Designing a minibinder against a DUF3168 domain-containing protein

Target sequence: MTTATTTVIAELARRVGVPVSSRMPGTPKPQAFIIVSRIGGGMEDWAIRGPRFLVECYAHTELDAEALAETVYEAWVRMRSGQIQSTTIDTLTRYDDPDPKLCRFQFTGGVRLLAH

Starting binder sequence: SFEAFLEAYEKGDYKKSQKNLFDFVDDLFGEDDDRDDLIHSAISGPMNGDGDEIIKVYEKKLKELEKKGDKEKAEVIKSVLEKIKKYFQ

Predicted starting complex, target first:
């Protein structure tokens, strides 16, 4: 009974070199990390689920957050597995966290998952 | 090994940390339905500074292995749980 979010996090984590989770880290925070949140989708189209996600890429500087986000964006576009049949991706947007110590870039995207 | 995953995480070498975790889980549980639950909970534990979820997930796995009679994998998970509990104490 693995959620779509867990599947996506595990597959993304295999492709990026920073921690990936569905929840903000505690203290101390990693220097760079990724948060994946379910934002919608989940309709089945025949035998396929289509969940959609917000992907937030955090680092301590704007340049590092942008570089991380570009890496994650590229990984998302190519992300395929036995369950992940295809991906879609929307606009990459800078949207800083209210905490001035963290810089964030984000995008939204979807995956097509085999229904189970 | 699971130990190598935690050691690399503490050094801030997250690429190596995650590789060690994937190697551990894939070798023993790569074909299991709960493979990704094992991975996600283990990544999240050190990040959150909270062992509750990883302990729950790995204890559930231990019970399943014991019911199936898989003594070798059960002993591995028992050892991993000891290390998890020490890490978060």
């Amino acid at each position: 009974m693995t959620t779509a979010t867990t599947t996506v996090i595990a597959e993304l984590a295999r492709r990026v070199g920073v921690p990936v989770s569905s929840r903000m880290p505690g203290t101390p925070k990693p220097q760079a990390f990724i948060i994946v949140s379910r934002i919608g989708g989940g309709m089945e189209d025949w035998a396929i689920r289509g969940p959609r996600f917000l992907v937030e890429c955090y680092a301590h500087t704007e340049l590092d957050a942008e570089a991380l986000a570009e890496t994650v964006y590229e990984a998302w576009v190519r992300m395929r597995s036995g369950q992940i049949q295809s991906t879609t991706i929307d606009t990459l947007t800078r949207y800083d966290d209210p905490d001035p110590k963290l810089c964030r870039f984000q995008f939204t995207g979807g995956v097509r998952l085999l229904a189970h | 090994s699971f130990e190598a995953f935690l050691e690399a995480y503490e050094k801030g070498d997250y690429k190596k940390s995650q590789k060690n975790l994937f190697d551990f889980v894939d070798d023993l549980f790569g074909e299991d339905d709960d493979r990704d639950d094992l991975i996600h909970s283990a990544i999240s534990g050190p990040m959150n500074g909270d062992g509750d979820e990883i302990i729950k997930v790995y204890e559930k796995k231990l019970k399943e292995l014991e019911k199936k009679g898989d003594k070798e994998k059960a002993e591995v998970i028992k050892s991993v749980l000891e290390k998890i509990k020490k890490y978060f104490q």

The site spans a target helix running through T6, A10, A13 and R14, the loop after it, including V16 to G26, and nearby T2, P30 and F33. The binder meets it mainly with helices 2 and 3 and adjoining loops. All structures and outcomes here are computed predictions, untested by experiment. Each design alters the baseline, the best binder so far, beginning with the starting sequence.

Suppose the binder has K to Q at position 15, D to N at 33, D to A at 36 and S to Q at 44. Would it become a poorer binder?

Prediction: Yes, a poorer one. Q15 gains a backbone hydrogen bond with target G17, and Q44 bonds to target S22 as well as S21. However, N33 loses the backbone bond to target T2, A36 shifts from target A10 to T6, and binder R35 loses its salt bridge with target E11. The new bonds apparently do not compensate, though no single change can be blamed.

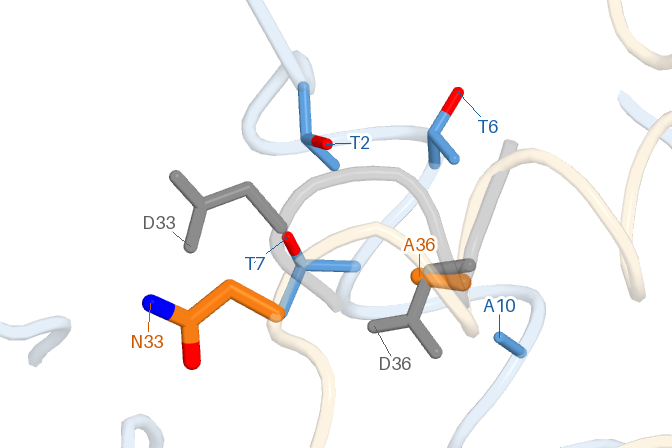
D to A at 36 and D to N at 33 near target T2, T6, T7 and A10, with old side chains gray, new ones orange and target residues blue. Here and below, any dashes link polar atoms that lie close in one sampled model; the discussion ignores those that don't recur across predictions.

Describe how a design with M to R at position 47 binds compared with the baseline.

Prediction: It binds far more weakly, with no reliable placement on the target. M47, in the loop after helix 3, lies against target P19, S21, P25 and F33 and forms a backbone hydrogen bond with G26. This largely nonpolar patch probably suits a flexible, greasy side chain better than a charged one.

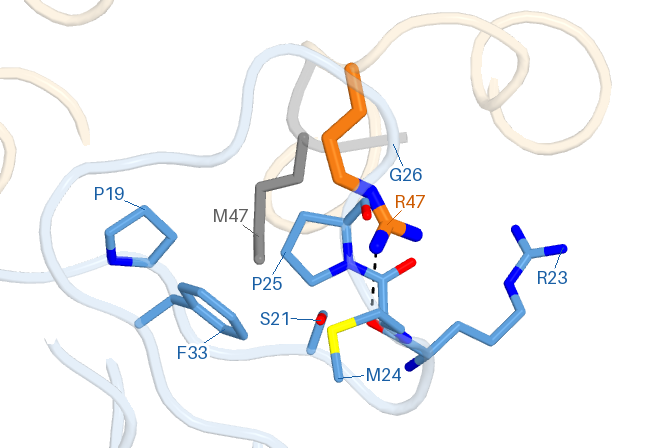
M to R at 47 near target P19, S21, P25 and F33.

Does K to N at position 60 make the binder less effective?

Prediction: No, about equally effective. Neither side chain at this helix 4 position keeps in touch with the target, so the baseline stays.

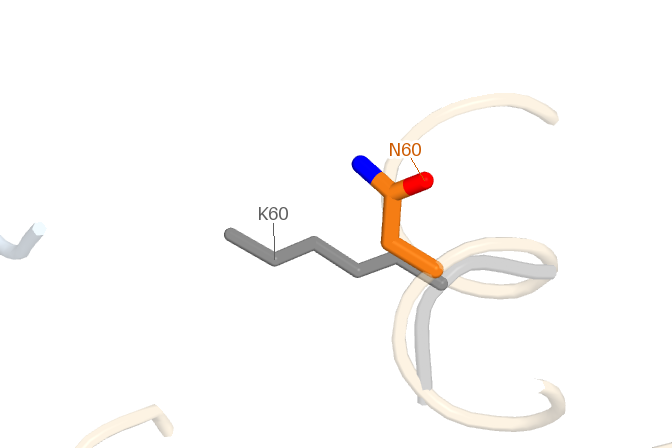
K to N at 60, with no target residue close enough to show.

Suppose I to A at position 39 is present. Would binding suffer?

Prediction: No, it is about as good as before. Shortening this helix 3 residue removes its contact with target A10, and binder H40 and S44 lose their hydrogen bonds to target T6 and S21. New contacts may compensate, including binder F22 against A10. The change is not kept.

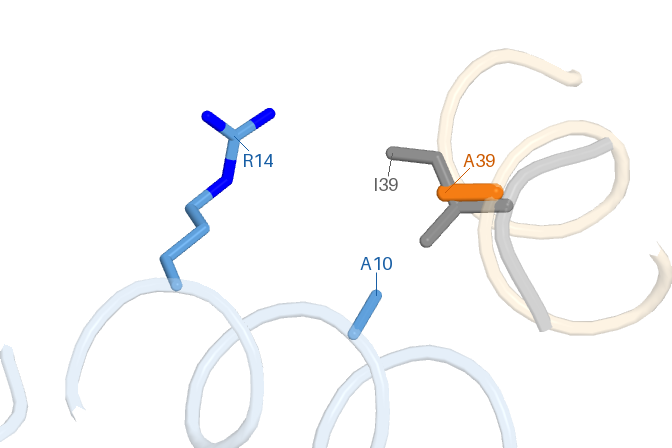
I to A at 39 beside target A10 and R14.

How does a design with D to A at position 33 compare with the baseline?

Prediction: It binds about as well, and the baseline stands. This loop residue bonds to target T2 through its backbone, which alanine does too. The salt bridge from binder R35 to target E11 also disappears, suggesting that it is dispensable.

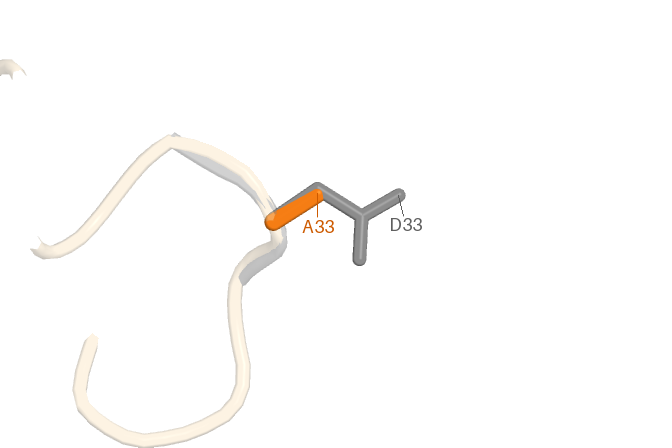
D to A at 33, with no target residue within drawing range.

Does I to Y at position 43 render the binder less effective?

Prediction: Yes, far less effective, and the complex cannot be modelled with confidence. I43 in helix 3 only grazes target A13 and V20. A light contact need not mean spare room, and the large tyrosine ring may crowd the two proteins apart.

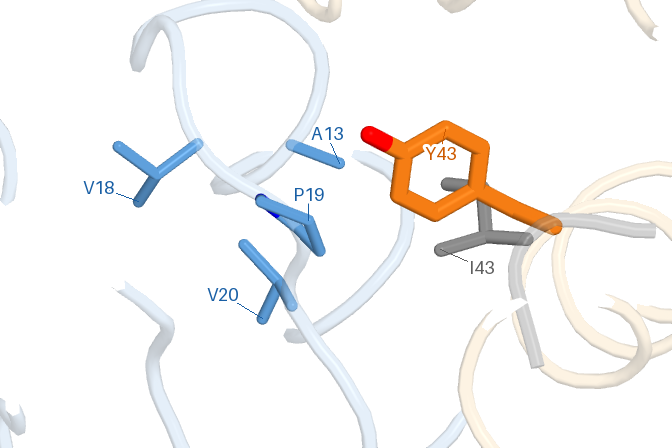
I to Y at 43 near target A13, V18, P19 and V20.

Suppose the binder carries H to N at position 40. Would it be a poorer binder?

Prediction: Yes, a much poorer one. H40 in helix 3 hydrogen-bonds to target T6 and rests against T6 and I9. Asparagine only leans on T6, and binder D33 and D36 lose contacts with target T2 and A10. Since the T6 bond also vanishes harmlessly with alanine at 39, the ring's fit may matter more than that bond alone.

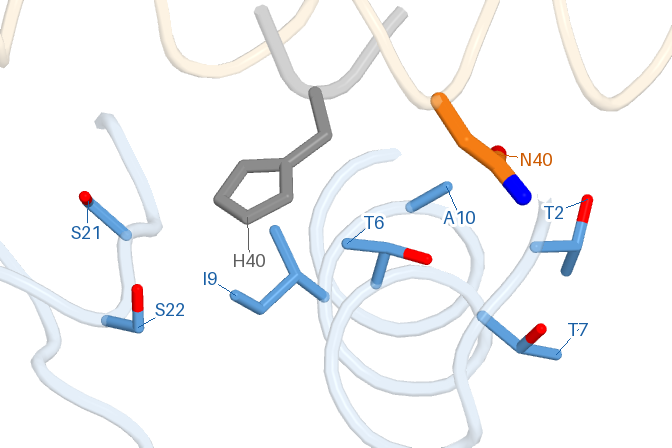
H to N at 40 near target T6, I9 and A10.

Describe how D to W at position 26 affects binding.

Prediction: The design binds more weakly than the baseline. D26 in helix 2 forms a salt bridge with target R14. Tryptophan can lie against the arginine but offers no opposite charge, which probably explains the loss.

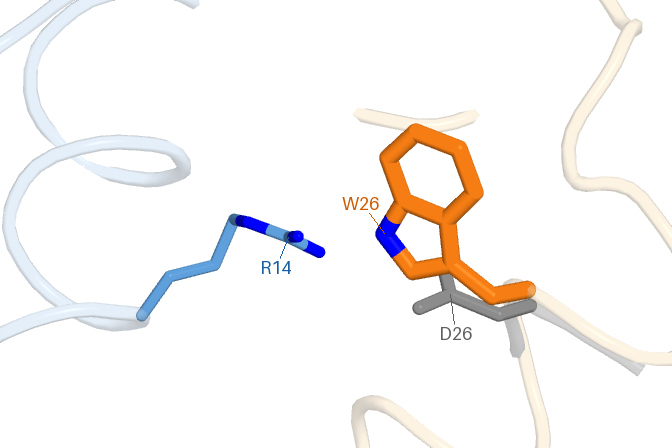
D to W at 26 beside target R14.

Do Q to L at position 18, F to V at 22, M to F at 47 and E to Y at 53 together make the binder less effective?

Prediction: Yes, far less, with no dependable binding arrangement. Q18 in helix 2 hydrogen-bonds to the backbone of target A13, V16 and V18, which a leucine side chain cannot do. That is one plausible cause, but F22, against target A13 and R14, and M47 are replaced too. E53 has no lasting contact to lose.

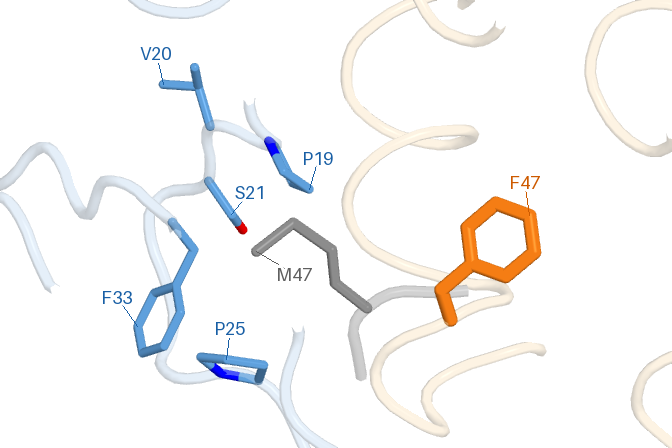
M to F at 47, overlaid on the baseline's pose near target P19, P25 and F33.

Suppose the changes are K to A at position 15, Q to T at 18, F to L at 22 and R to P at 35. Would binding weaken?

Prediction: Yes, greatly, and the binder's position becomes uncertain. Threonine may be too short to replace the bonds from Q18 to the target backbone, and proline could disturb helix 3. These effects cannot be separated from those at 15 and 22.

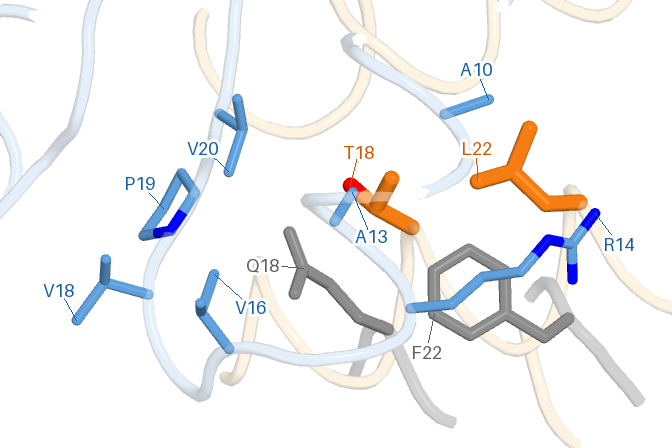
Q to T at 18 and F to L at 22 near target A13, R14, V16 and V18.

How does a design with K to R at position 15, F to K at 22, R to T at 35 and S to T at 44 bind?

Prediction: It binds far more weakly than the baseline, without a trustworthy pose. Lysine at 22 would bring positive charge beside target R14, and threonine adds a branch where S44 bonds to target S21. Either could hurt, but neither is tested alone.

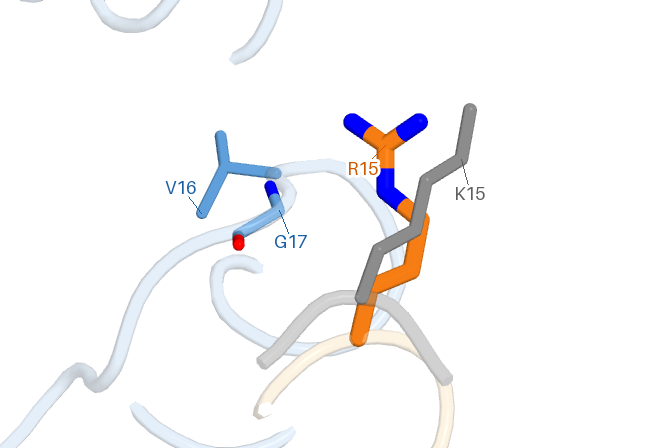
K to R at 15 near target V16 and G17.

Do D to S at position 34, R to K at 35, M to R at 47 and N to F at 48 render the binder less effective?

Prediction: Yes, much less effective. R47 keeps the backbone bond with target G26 but loses methionine's packing, while F48 leaves target R23 for P19 and P25. S34 gives up a faint touch on target T2, and K35 lacks the bridge to E11. The result is consistent with the cost of arginine alone at 47.

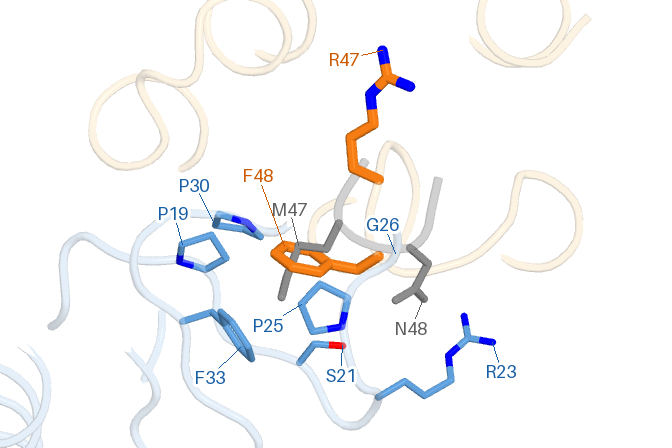
M to R at 47 and N to F at 48 near target P19, R23, P25 and F33.

Suppose Q to V at position 18 is the only change. Would the binder be poorer?

Prediction: Yes, far poorer, with no convincing model of the complex. Valine has no polar group to offer the backbone of target A13, V16 and V18. This isolated change suggests that hydrogen bonds from position 18 help anchor the binder.

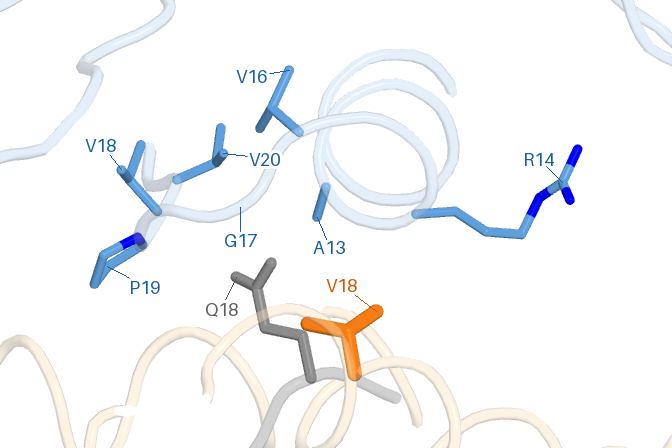
Q to V at 18 near target A13, V16 and V18.

Describe how a design with Q to N at position 18, D to E at 27, R to K at 35 and G to P at 51 compares with the baseline.

Prediction: It binds more tightly and becomes the new baseline, with all four changes kept. N18 retains an amide and bonds to the backbone of target V16 and V18, though no longer A13. Binder K15 gains a backbone bond with target G17, and I43 packs against target P19. K35 loses the bridge to target E11, while E27 and P51 make no sustained contact. The shorter amide may draw the target loop closer, but the gain belongs to the set.

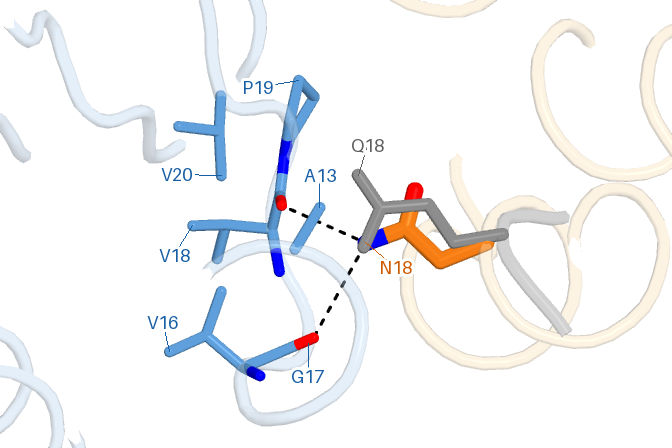
Q to N at 18 near target A13, V16, G17 and V18.

Does F to T at position 22 make this baseline less effective?

Prediction: No, more effective, and this change is carried forward too. Threonine still sits against target A13 and R14. Binder D36 now forms a salt bridge with R14, and K35 no longer holds its like charge close by, although I43 leaves target P19. Removing the bulky ring plausibly lets R14 find better partners. Size alone may not suffice, since the earlier combinations containing valine or leucine here fare badly.

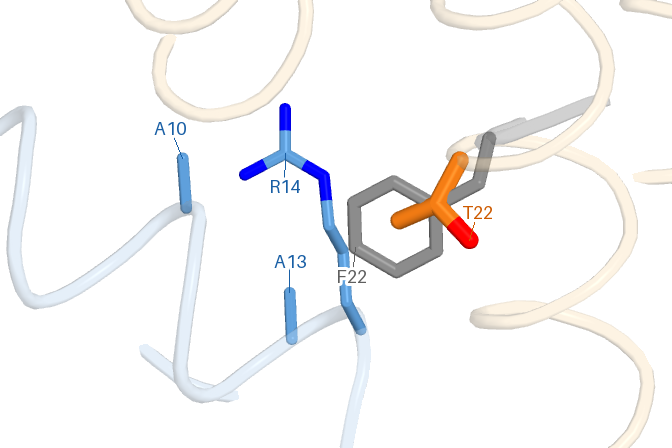
F to T at 22 near target A10, A13 and R14.

Suppose the binder has D to Y at position 37, H to S at 40, M to W at 47 and D to Q at 50. Would binding suffer?

Prediction: Yes, severely. W47 covers more of the target, adding V20 and P30. But Y37 moves from target T2 to M1, S40 loses the hydrogen bond to T6, and Q50 loses the salt bridge D50 makes with target R23. Binder S44 also lets go of target S21. Broader packing apparently fails to offset these losses.

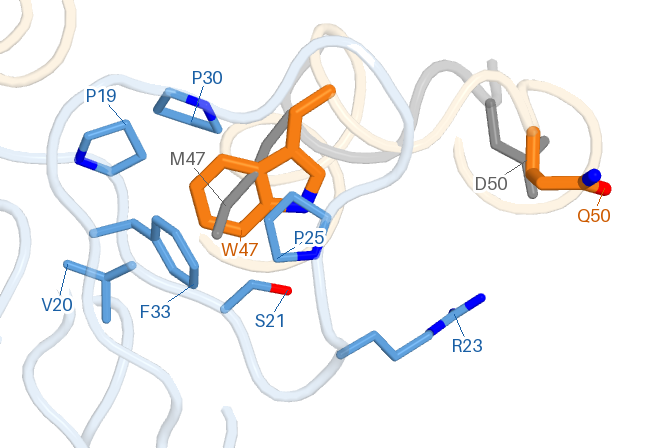
M to W at 47 and D to Q at 50 near target P19, R23, P25, P30 and F33.

How does a design with K to R at position 15, K to I at 35, H to N at 40 and M to L at 47 compare?

Prediction: It binds far more weakly, and its placement is unresolved. Asparagine at 40 is costly alone in the starting binder and could account for this. Whether leucine can replace methionine against target P19, P25 and F33 remains open.

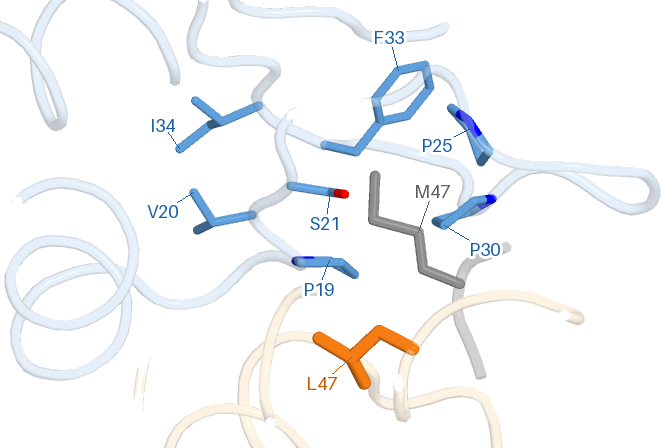
M to L at 47, superimposed on the baseline's pose near target P19, P25 and F33.

Does D to S at position 26 render the binder less effective?

Prediction: Yes, less effective. Serine hydrogen-bonds to target R14 in place of the salt bridge. As with tryptophan, keeping contact seems not to make up for losing the negative charge.

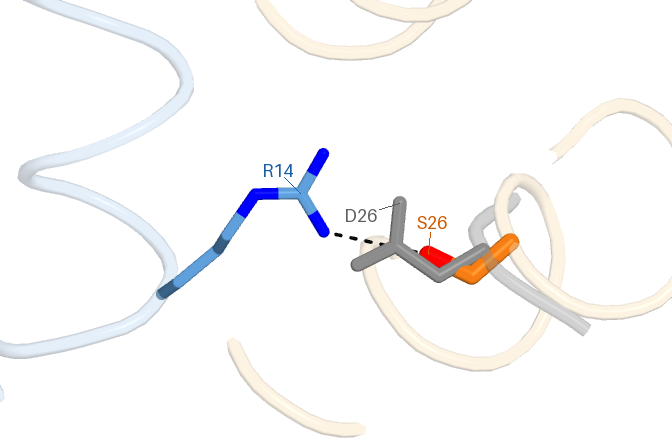
D to S at 26 beside target R14.

Suppose the changes are Y to I at position 9, Y to F at 14, N to E at 18 and D to W at 36. Would the binder be poorer?

Prediction: Yes, much poorer, with no credible docking arrangement. In the baseline, Y9 brushes target P19 and P30, and Y14 covers both along with V18. Glutamate at 18 cannot donate hydrogen bonds to backbone carbonyls as an amide can, and tryptophan at 36 forfeits a salt bridge with target R14. Any of the four could contribute.

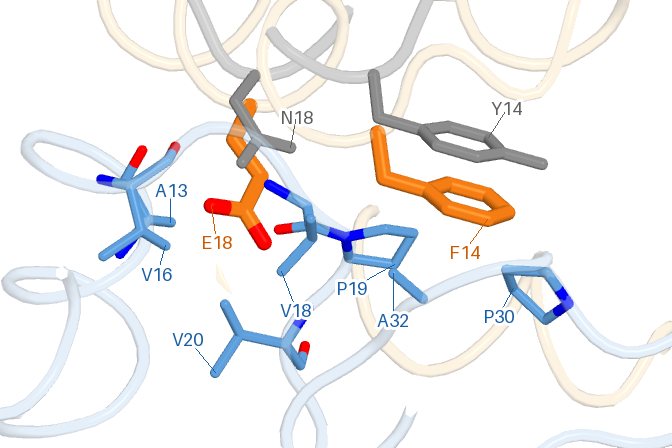
Y to F at 14 and N to E at 18, laid onto the baseline's pose near target V16, V18, P19 and P30.

The best design overall carries N18, T22, E27, K35 and P51. It is predicted to bind far better than the starting binder, with a confidently modelled interface.

Final binder sequence: SFEAFLEAYEKGDYKKSNKNLTDFVDELFGEDDDKDDLIHSAISGPMNGDPDEIIKVYEKKLKELEKKGDKEKAEVIKSVLEKIKKYFQ

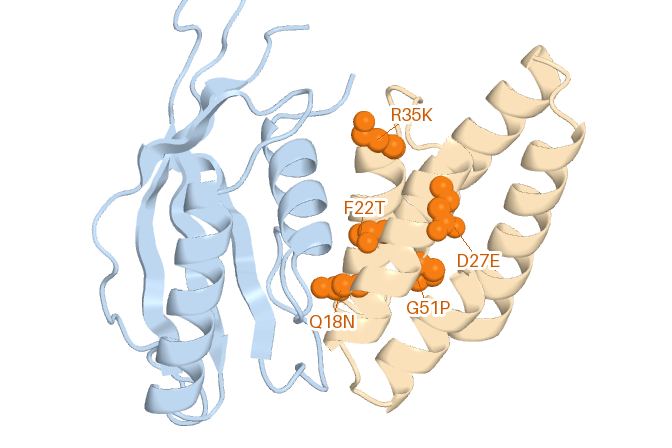
The final complex, with the target pale blue, the binder pale orange and side chains that differ from the start as orange spheres.

Against this target, the predictions favor an amide at binder position 18, bonding to the backbone of target V16 and V18. Around target R14, they favor aspartate at 26 and threonine over phenylalanine at 22, with binder D36 as another acidic partner. They favor histidine at 40 against target T6 and I9, isoleucine over tyrosine at 43, and methionine at 47 on the patch formed by target P19, P25 and F33. Binder Y14, D37, S44 and D50 also contact the target in the model, but their individual worth is untested. Positions 33, 39 and 60 tolerate the changes tried.

The predictions argue against a nonpolar residue at 18, a neutral one at 26, asparagine at 40, a bulky ring at 43 and positive charge at 47. Extra contact elsewhere does not appear to repay the loss of a well-matched side chain.